Case study: a helical minibinder against a DUF2508 domain-containing protein

The target is a DUF2508 domain-containing protein from Clostridiaceae, and the binder is a minibinder of 94 residues.

Target sequence: MDRRLILDVVFEKIQYTNEQKEIMYAIEDAKEEWDSANSMFQLVKDPQLIDYAIHKENAAKSKYLFYLAKAKELGICMNLGYTIEKG

Starting binder sequence: SEEALIEEVRETIQQIQEKLRELKRTKRARRKGSASEEAIEALLAEVGQLLNSLSSKLYRVAALMPGSPEAMRLLDQLQALRQSAAEFIREAAA

Here is the predicted structure of the unmutated complex.
Amino acid sequence: MDRRLILDVVFEKIQYTNEQKEIMYAIEDAKEEWDSANSMFQLVKDPQLIDYAIHKENAAKSKYLFYLAKAKELGICMNLGYTIEKG
Amino acid sequence: SEEALIEEVRETIQQIQEKLRELKRTKRARRKGSASEEAIEALLAEVGQLLNSLSSKLYRVAALMPGSPEAMRLLDQLQALRQSAAEFIREAAA
Repeated sequence: MDRRLILDVVFEKIQYTNEQKEIMYAIEDAKEEWDSANSMFQLVKDPQLIDYAIHKENAAKSKYLFYLAKAKELGICMNLGYTIEKG
Repeated sequence: SEEALIEEVRETIQQIQEKLRELKRTKRARRKGSASEEAIEALLAEVGQLLNSLSSKLYRVAALMPGSPEAMRLLDQLQALRQSAAEFIREAAA
């Protein structure tokens, strides 16, 4: 759930540049934003809020894809099996 | 595996498409007095749950295959399905 907190623990064990860290944070923020938009879509009955939820989803998707492409350009390993889970 | 995840995505898409067709039939039946508003609302809730499941699977696909044309086409399909479901929600509120 707390995606940023998990990254903080990873960053204590694995050295990343500040630029790499910001990209990894942005990816996790985008996933959280996407999940939030999905929850809104499922719960709302107001047509205006449905349109808002769709716009939120599209924005989160665009942010996610943008920072994924940046991560790929910088060679950041996006394997989410963090070293702390394995010890 | 990536293959298993893609198959799950395709299955979820098919389920959404079938539910949207059922929504169209049920809406037509409601106008004729043979189906209830509660039936429409239940189908919309099911579609919403399937769309959320699809979204979650798709951002996993995008992470596993960055920049893949297939992943991009599936994300476009999610958007189209989301808009189709939203049309029924807008009509139900009118």

Both the complexes and the effects on binding described here are computed from models, and none of them has been tested by experiment.

The first round concerns Ser55, on the binder's second helix. In the starting design, which serves as the first baseline, its side chain lies against the target's Trp34 and hydrogen-bonds to the target's Asn38 and Glu57. The edit is Ser55Ala, which removes the hydroxyl group. It would seem from the prediction that Ser55Ala leaves affinity for the target about where it was, and the baseline is unchanged. Ala55 still rests against Trp34 but has lost both hydrogen bonds, while the binder's Pro66 gains contact with the target's Cys77. The likely inference is that the serine's hydrogen bonds contribute little net binding here.

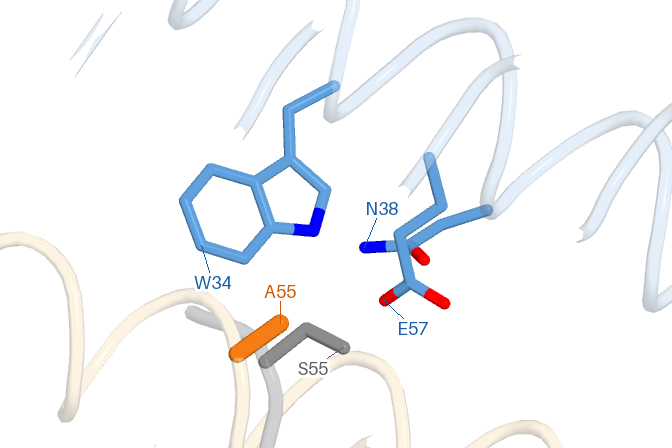
Close-up of Ser55Ala, with the old side chain in gray, the new one in orange and the target's Trp34, Asn38 and Glu57 in blue. Dashes in these pictures mark polar contacts in a single prediction; a bond that most other predictions lack is treated as absent in the text.

The next edit is Tyr59Met, one turn further along the same helix. Tyr59 sits among the target's Lys31, Trp34 and Tyr64 and hydrogen-bonds to Asp35, while its backbone hydrogen-bonds to Tyr64. After Tyr59Met, the predicted affinity for the target is higher, and the edit is carried into the baseline. Met59 keeps the three packing contacts and the backbone hydrogen bond, and gives up only the bond to Asp35. Nearby, the binder's Ala62 now meets Tyr64, while Gln83 draws back from Ile54. A plausible reason is that this largely nonpolar site suits a flexible, greasy side chain better than one carrying a hydroxyl group.

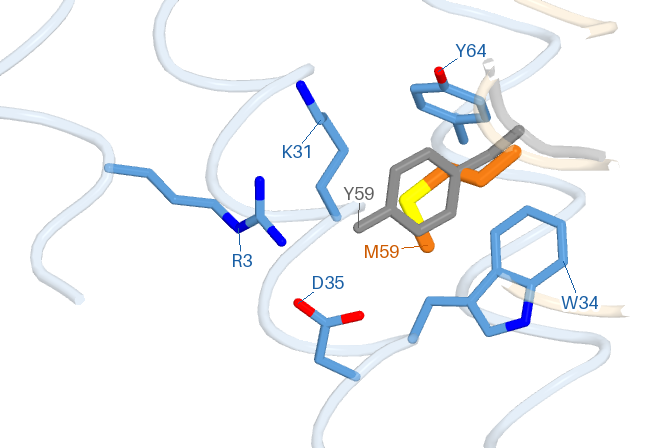
Close-up of Tyr59Met, with the target's Arg3, Lys31, Trp34, Asp35 and Tyr64.

Leu75, on the binder's third helix, packs against the target's Trp34, Lys61 and Leu65. The edit is Leu75Asp, which puts a negative charge in place of a hydrophobic side chain. Binding to the target is what is examined for the Leu75Asp variant, and the predicted result is a large loss relative to the baseline, which stays as it was. Asp75 forms a salt bridge with Lys61 but no longer packs on Trp34 or Leu65. The modelled pose also shifts: Met72 loses Leu65, Ala62 loses Tyr64, and Arg82 loses its hydrogen bond to Asn38, though the binder's Leu51 picks up Phe41. One new salt bridge probably cannot repay the cost of placing a charge among hydrophobic neighbors.

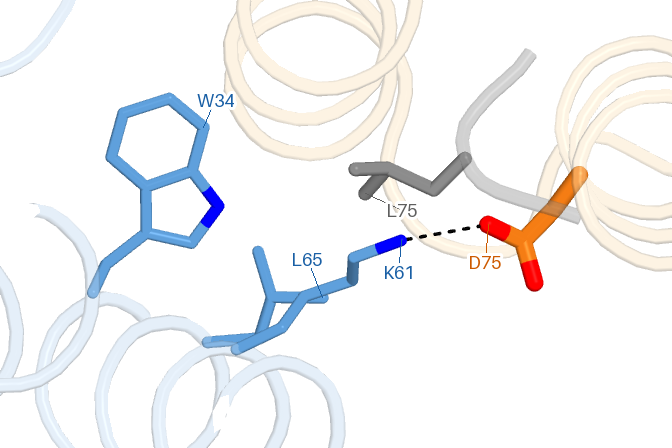
Close-up of Leu75Asp, with the target's Trp34, Lys61 and Leu65.

Gln83, also on the third helix, makes only slight contact with the target's Ile54 in the current baseline. The edit is Gln83Ile, a polar side chain exchanged for a hydrophobic one. Carrying Gln83Ile, the binder is predicted to form an interaction with the target that roughly matches that of the baseline, which is kept. Ile83 touches Ile54 just as lightly as the glutamine did. With no real contact gained, the added hydrophobic character presumably has little to act on.

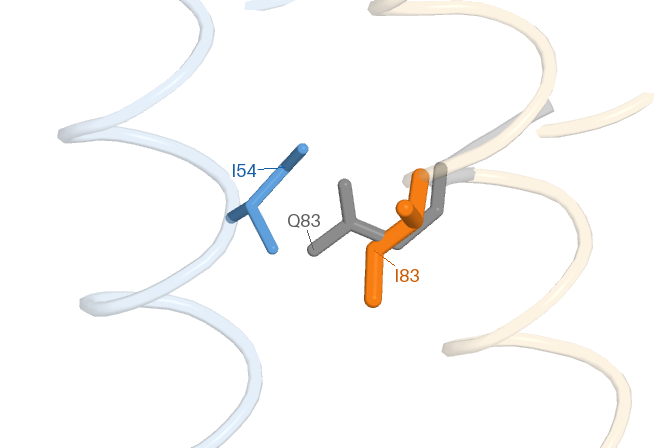
Close-up of Gln83Ile, with the target's Ile54.

Ala86 lies one turn further along the third helix, where its small side chain just reaches the target's Ile50 and Ile54. The edit is Ala86Met, a considerable increase in size. It is Ala86Met whose consequences for binding are predicted here: binding worsens, and the baseline remains. Met86 does pack on Phe41, Ile50 and Ile54, yet elsewhere Ser55 loses a hydrogen bond to Trp34 and Ala62 loses its contact with Tyr64. The larger side chain may be crowding the interface, so that its own contacts come at the expense of others.

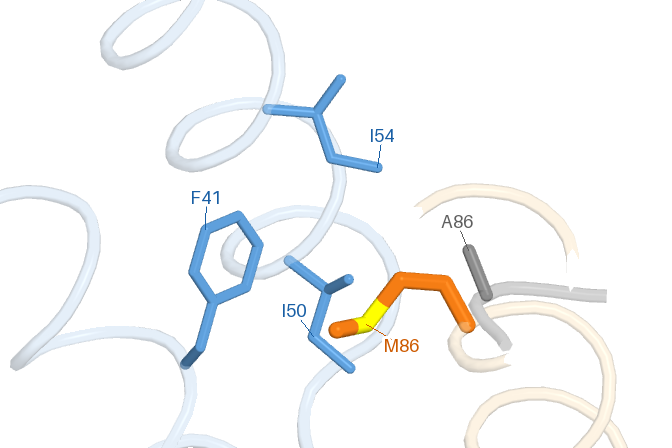
Close-up of Ala86Met, with the target's Phe41, Ile50 and Ile54.

Attention returns to Ser55, which in the current baseline hydrogen-bonds to the target's Trp34, Asn38 and Glu57. The edit is Ser55Tyr, bringing in a large aromatic ring. Ser55Tyr, compared with the baseline, is predicted to reduce affinity for the target, and it is not kept. Tyr55 packs on Trp34, Asp35 and Asn38 and hydrogen-bonds to Asp35, both side chain and backbone, but its bond to Glu57 is gone. The binder's Gly48 and Asn52 gain contacts with Gln42, whereas Met59 loses both its packing and its backbone hydrogen bond to Tyr64. The bulk of tyrosine is the likely problem, since it appears to disturb neighboring contacts.

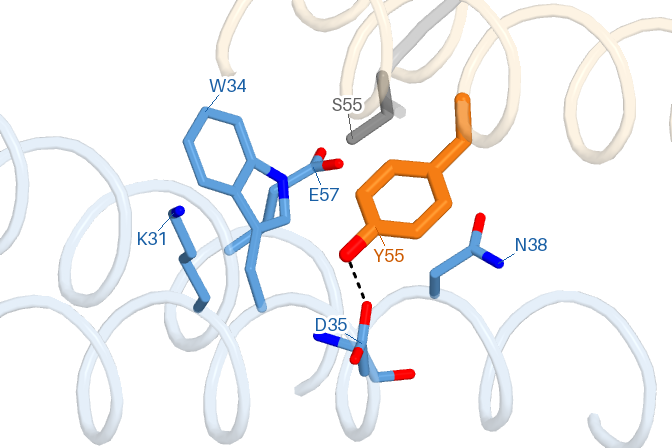
Close-up of Ser55Tyr, with the target's Lys31, Trp34, Asp35, Asn38 and Glu57.

Ala63, toward the end of the second helix, makes only slight contact with the target's Tyr64 and Leu68. The edit is Ala63Leu, which extends a hydrophobic side chain from this position. It would seem from the prediction that Ala63Leu leaves affinity for the target higher, so leucine joins Met59 in the baseline. Leu63 now packs on the target's Leu80. Around it, Pro66 reaches Cys77, Gln83 meets Ile54, and Ser55 exchanges its hydrogen bond to Trp34 for packing on the same residue, while Ala62 loses Tyr64. The gain probably reflects hydrophobic surface that alanine was too short to cover.

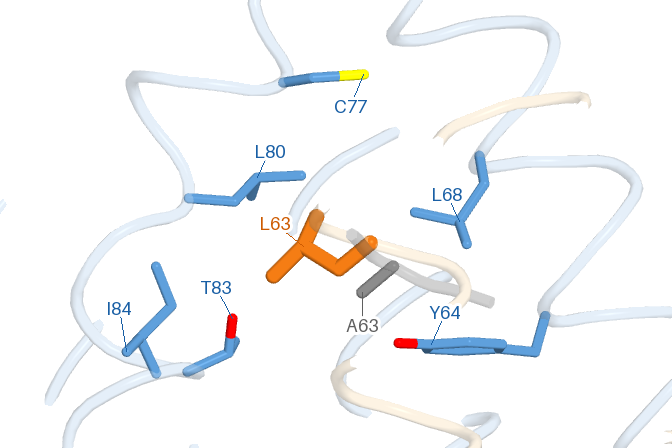
Close-up of Ala63Leu, with the target's Tyr64, Leu68, Cys77, Leu80, Thr83 and Ile84.

Arg82, on the third helix, combines several roles: it packs on the target's Phe41 and Ile54, hydrogen-bonds to Asn38 and forms a salt bridge with Glu57. The edit is Arg82His. After Arg82His, the predicted affinity for the target is much lower, and the baseline keeps its arginine. His82 retains the packing and a hydrogen bond to Glu57, but the salt bridge and the bond to Asn38 are lost. New contacts from Gly48 to Gln42 and from Gln79 to Asn58 evidently do not compensate, and Pro66 loses Cys77. Histidine is shorter and less reliably charged than arginine, which likely makes it a poor partner for Glu57.

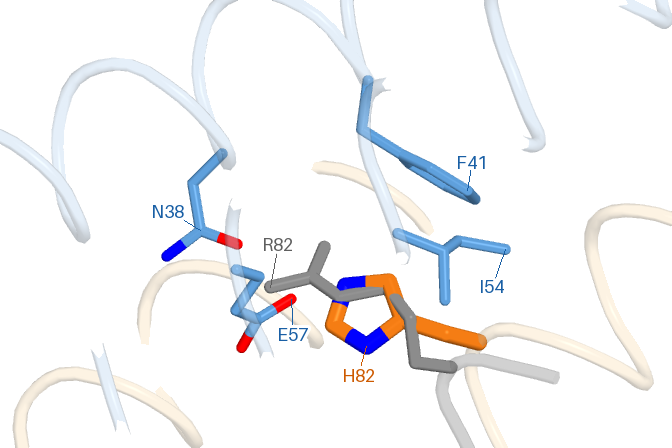
Close-up of Arg82His, with the target's Asn38, Phe41, Ile54 and Glu57.

A further edit at position 55 is Ser55Gln. The serine, in this baseline, packs on the target's Trp34 and hydrogen-bonds to Asn38 and Glu57. Binding to the target is what is examined for the Ser55Gln variant, and the predicted result is a loss relative to the baseline, which stands. Gln55 hydrogen-bonds to Trp34, through both its side chain and its backbone, and to Asp35, and it packs on Trp34 and Asn38, but Glu57 is no longer its partner. Arg82 shifts its packing from Ile54 to Glu57, while Asn52 and Leu63 each gain a contact. As with tyrosine, more contacts do not bring better predicted binding, and size is again the probable cause.

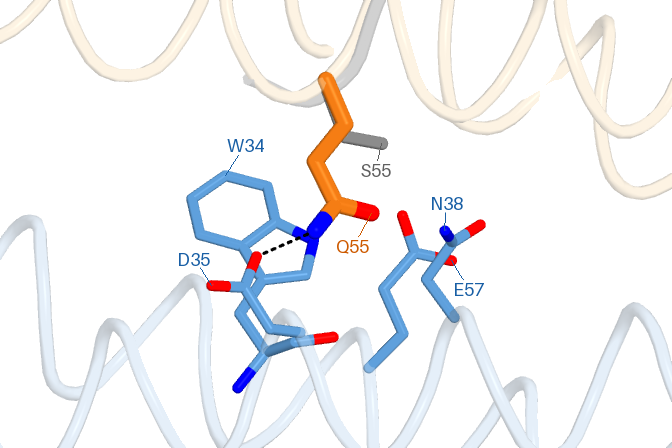
Close-up of Ser55Gln, with the target's Trp34, Asp35, Asn38 and Glu57.

Leu63 now packs on the target's Leu80, and the next edit, Leu63Phe, replaces it with an aromatic ring. Carrying Leu63Phe, the binder is predicted to form an interaction with the target that is about as strong as that of the baseline, so leucine remains. Phe63 spreads over Leu68, Cys77, Leu80, Gly81 and Ile84, a much wider set of contacts. Against this, Pro66 loses Cys77 and Arg82 loses its hydrogen bond to Asn38. These losses may offset the extra hydrophobic contact.

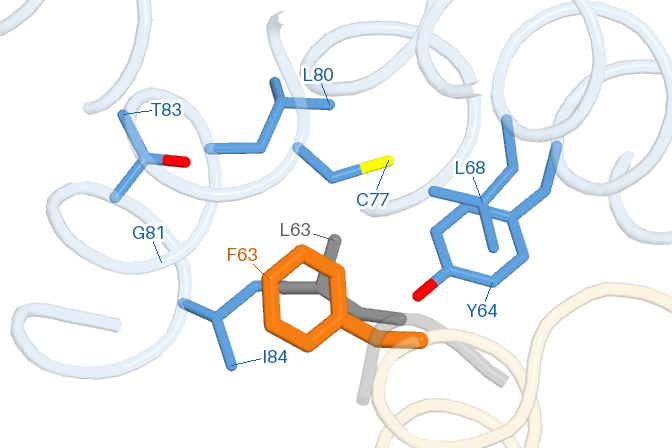
Close-up of Leu63Phe, with the target's Tyr64, Leu68, Cys77, Leu80, Gly81, Thr83 and Ile84.

Ala45 lies near the start of the second helix, and its backbone hydrogen-bonds to the target's Gln42. The edit is Ala45Val, a modest increase in hydrophobic bulk. It is Ala45Val whose consequences for binding are predicted here: binding holds at about the same level, and the baseline does not change. The backbone hydrogen bond persists, and the valine side chain adds no contact of its own. That is probably why the exchange matters so little.

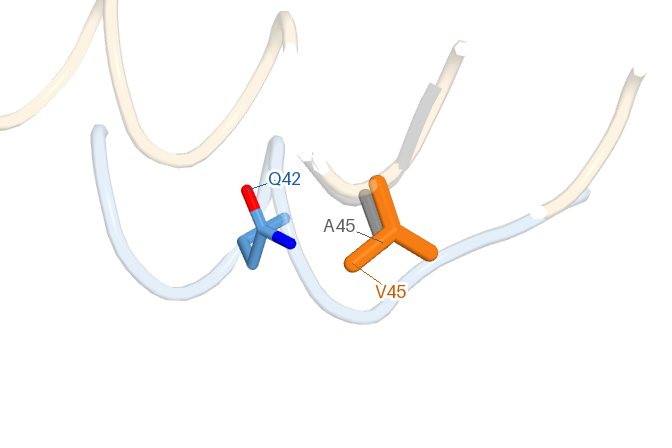
Close-up of Ala45Val, with the target's Gln42.

Asn52, two turns further along this helix, packs on the target's Asn38. The edit is Asn52Gln, which keeps the amide group but lengthens the side chain. Asn52Gln, compared with the baseline, is predicted to preserve affinity for the target, more or less, and asparagine stays. Gln52 still packs on Asn38 and adds a hydrogen bond to Gln42. A single polar contact of this kind may contribute little if it merely replaces contact with water.

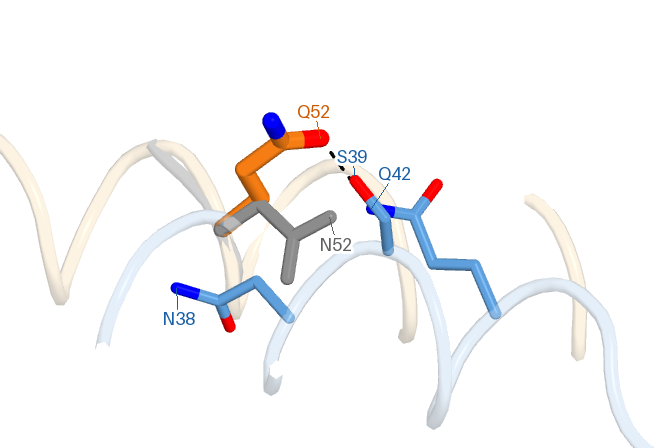
Close-up of Asn52Gln, with the target's Asn38, Ser39 and Gln42.

Arg60, also on the second helix, makes no more than a glancing contact with the target's Tyr64. The edit is Arg60His. It would seem from the prediction that Arg60His leaves affinity for the target roughly where it was, and the baseline retains arginine. His60 meets Tyr64 just as lightly. A side chain with so little contact has, presumably, little influence.

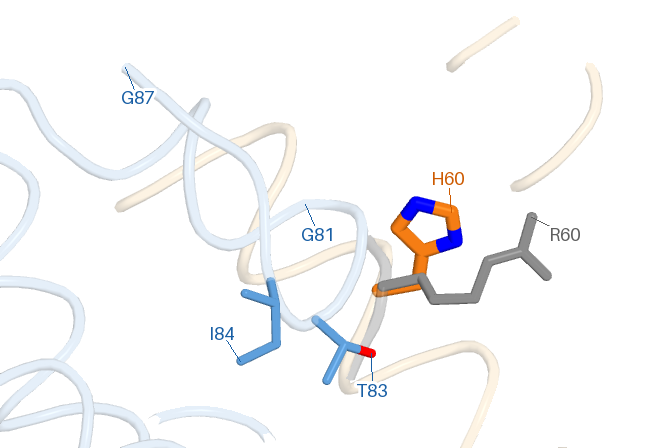
Close-up of Arg60His, with the target's Gly81, Thr83, Ile84 and Gly87.

Arg90, near the end of the third helix, forms a salt bridge with the target's Asp51. The edit is Arg90Thr, which exchanges a long charged side chain for a short neutral one. After Arg90Thr, the predicted affinity for the target is lower, and arginine is retained in the baseline. Thr90 has only slight contact with Pro47. Ile89 also loses Phe41, and Ala93 loses Pro47, though Ala62 regains Tyr64 and Ser55 trades packing on Trp34 for a hydrogen bond. Loss of the charge pairing with Asp51 is the simplest explanation, although the neighboring losses may contribute.

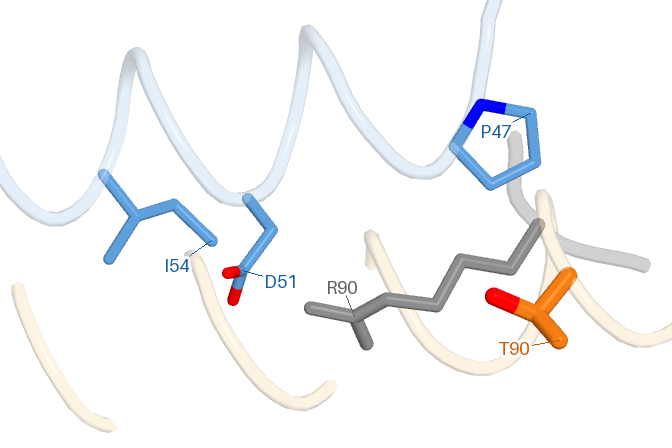
Close-up of Arg90Thr, with the target's Pro47, Asp51 and Ile54.

Next to it, Ile89 packs on the target's Phe41 and Ile50. The edit is Ile89Lys, a hydrophobic side chain exchanged for a long, positively charged one. Binding to the target is what is examined for the Ile89Lys variant, and the predicted result is a gain over the baseline, which now takes up lysine. Lys89 keeps the packing on Phe41 and Ile50, and its side chain also hydrogen-bonds to the backbone of Phe41 and Val44. Asn52 loses Asn38 and Ala93 loses Pro47. Lysine probably succeeds because its carbon chain can cover hydrophobic residues while its charged end meets polar backbone.

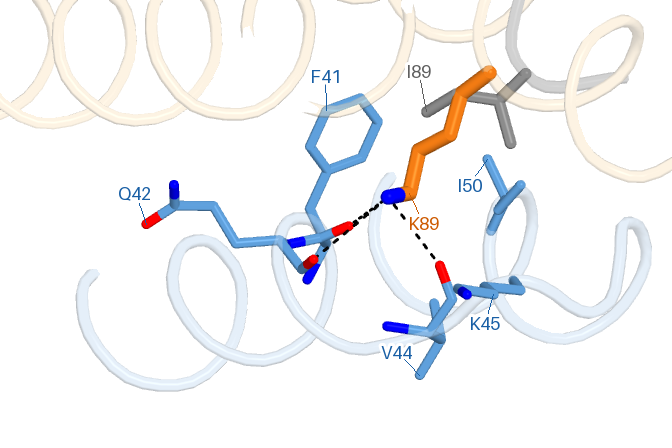
Close-up of Ile89Lys, with the target's Phe41, Gln42, Val44, Lys45 and Ile50.

Ala85, on the third helix, makes slight contact with the target's Phe41. The edit is Ala85Tyr, which introduces a large aromatic side chain. Carrying Ala85Tyr, the binder is predicted to form an interaction with the target that is far weaker than that of the baseline, and alanine stays. Tyr85 packs on Phe41, but Lys89 loses its hydrogen bond to the backbone of Phe41, Arg82 loses Ile54, and Ser55 loses its packing on Trp34. Only Asn52 gains, meeting Asn38 again. The ring is probably too large for this position and displaces better contacts.

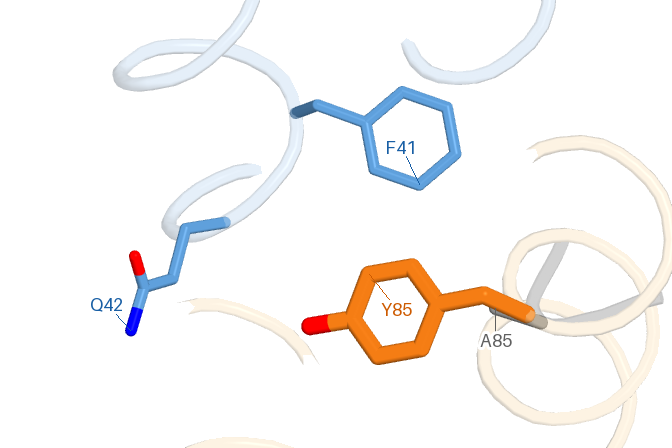
Close-up of Ala85Tyr, with the target's Phe41 and Gln42.

Met59 packs on the target's Lys31, Trp34 and Tyr64, with its backbone hydrogen-bonded to Tyr64. The edit is Met59Ile, one hydrophobic side chain for another. It is Met59Ile whose consequences for binding are predicted here: binding holds, approximately, and methionine remains in the baseline. Ile59 reproduces every one of these contacts. The site apparently asks for hydrophobic character more than for a particular shape.

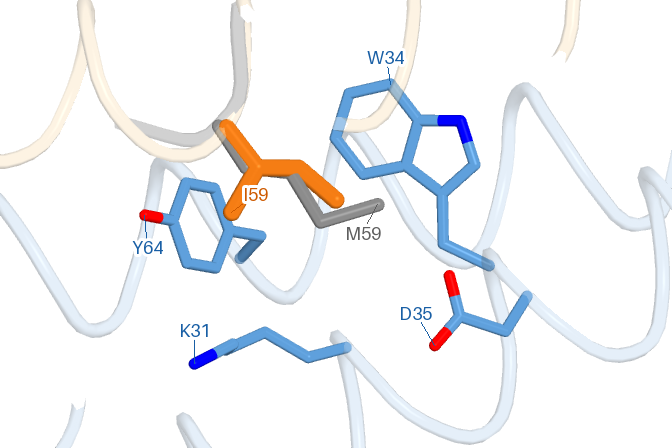
Close-up of Met59Ile, with the target's Lys31, Trp34, Asp35 and Tyr64.

Gly48, on the second helix, lightly touches the target's Gln42. The edit is Gly48Thr, which adds a side chain where there was none. Gly48Thr, compared with the baseline, is predicted to preserve affinity for the target, within a small margin, and glycine is kept. Thr48 packs on Phe41 and Gln42, and Asn52 regains Asn38, but the backbone of Ala45 loses its hydrogen bond to Gln42. Gains and losses may simply balance.

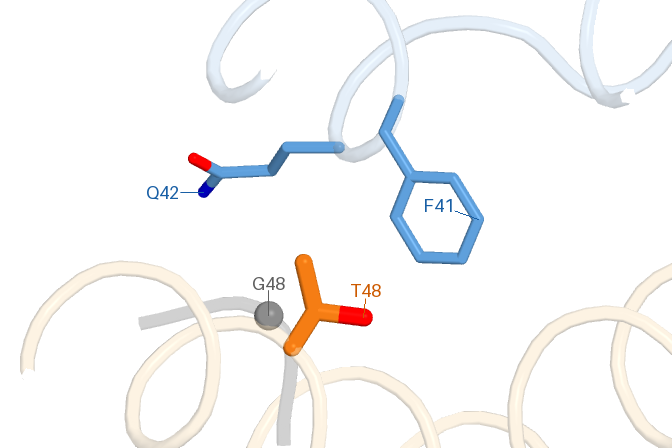
Close-up of Gly48Thr, with the target's Phe41 and Gln42.

The overall best design is therefore the starting binder with Tyr59Met, Ala63Leu and Ile89Lys, and its predicted binding is far better than that of the start.

Final binder sequence: SEEALIEEVRETIQQIQEKLRELKRTKRARRKGSASEEAIEALLAEVGQLLNSLSSKLMRVALLMPGSPEAMRLLDQLQALRQSAAEFKREAAA

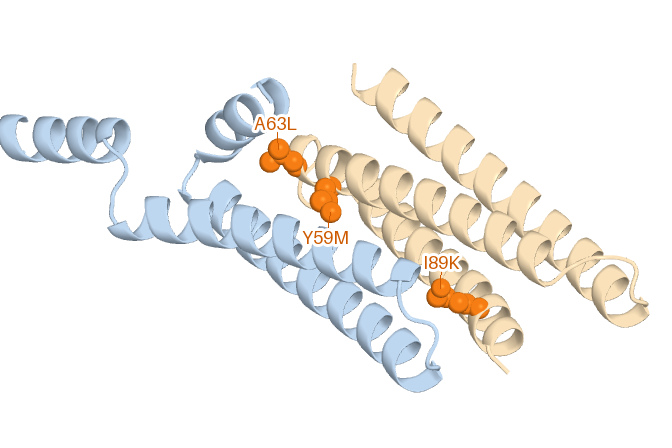
The whole final complex, with the target in pale blue, the binder in pale orange and the side chains that differ from the start shown as orange spheres.

Taken together, the predictions favor a binder that matches a largely hydrophobic surface with a few well-placed charges. Position 75 needs a hydrophobic side chain such as leucine against the target's Trp34, Lys61 and Leu65; the one charged replacement tried there is very costly. Position 59 favors methionine or isoleucine over tyrosine beside Trp34 and Tyr64, and position 63 favors a side chain long enough to reach Leu80, with leucine and phenylalanine about equal.

The charged positions are just as specific. Arginine at 82 serves Glu57, Asn38 and the nearby hydrophobic residues together, and histidine is a poor substitute. Arginine at 90 pairs with Asp51, and threonine does not replace it. Lysine at 89 suits a place where Phe41 and Ile50 lie beside exposed backbone.

Bulk is what to avoid where the helices lie close to the target. Position 55 favors serine or alanine over tyrosine or glutamine, and alanine is preferred to methionine at 86 and, more strongly, to tyrosine at 85. Positions 45, 48, 52, 60 and 83 tolerate the single changes tried, with little predicted effect. The broader lesson is that a new contact is worth having only if it leaves the existing ones in place.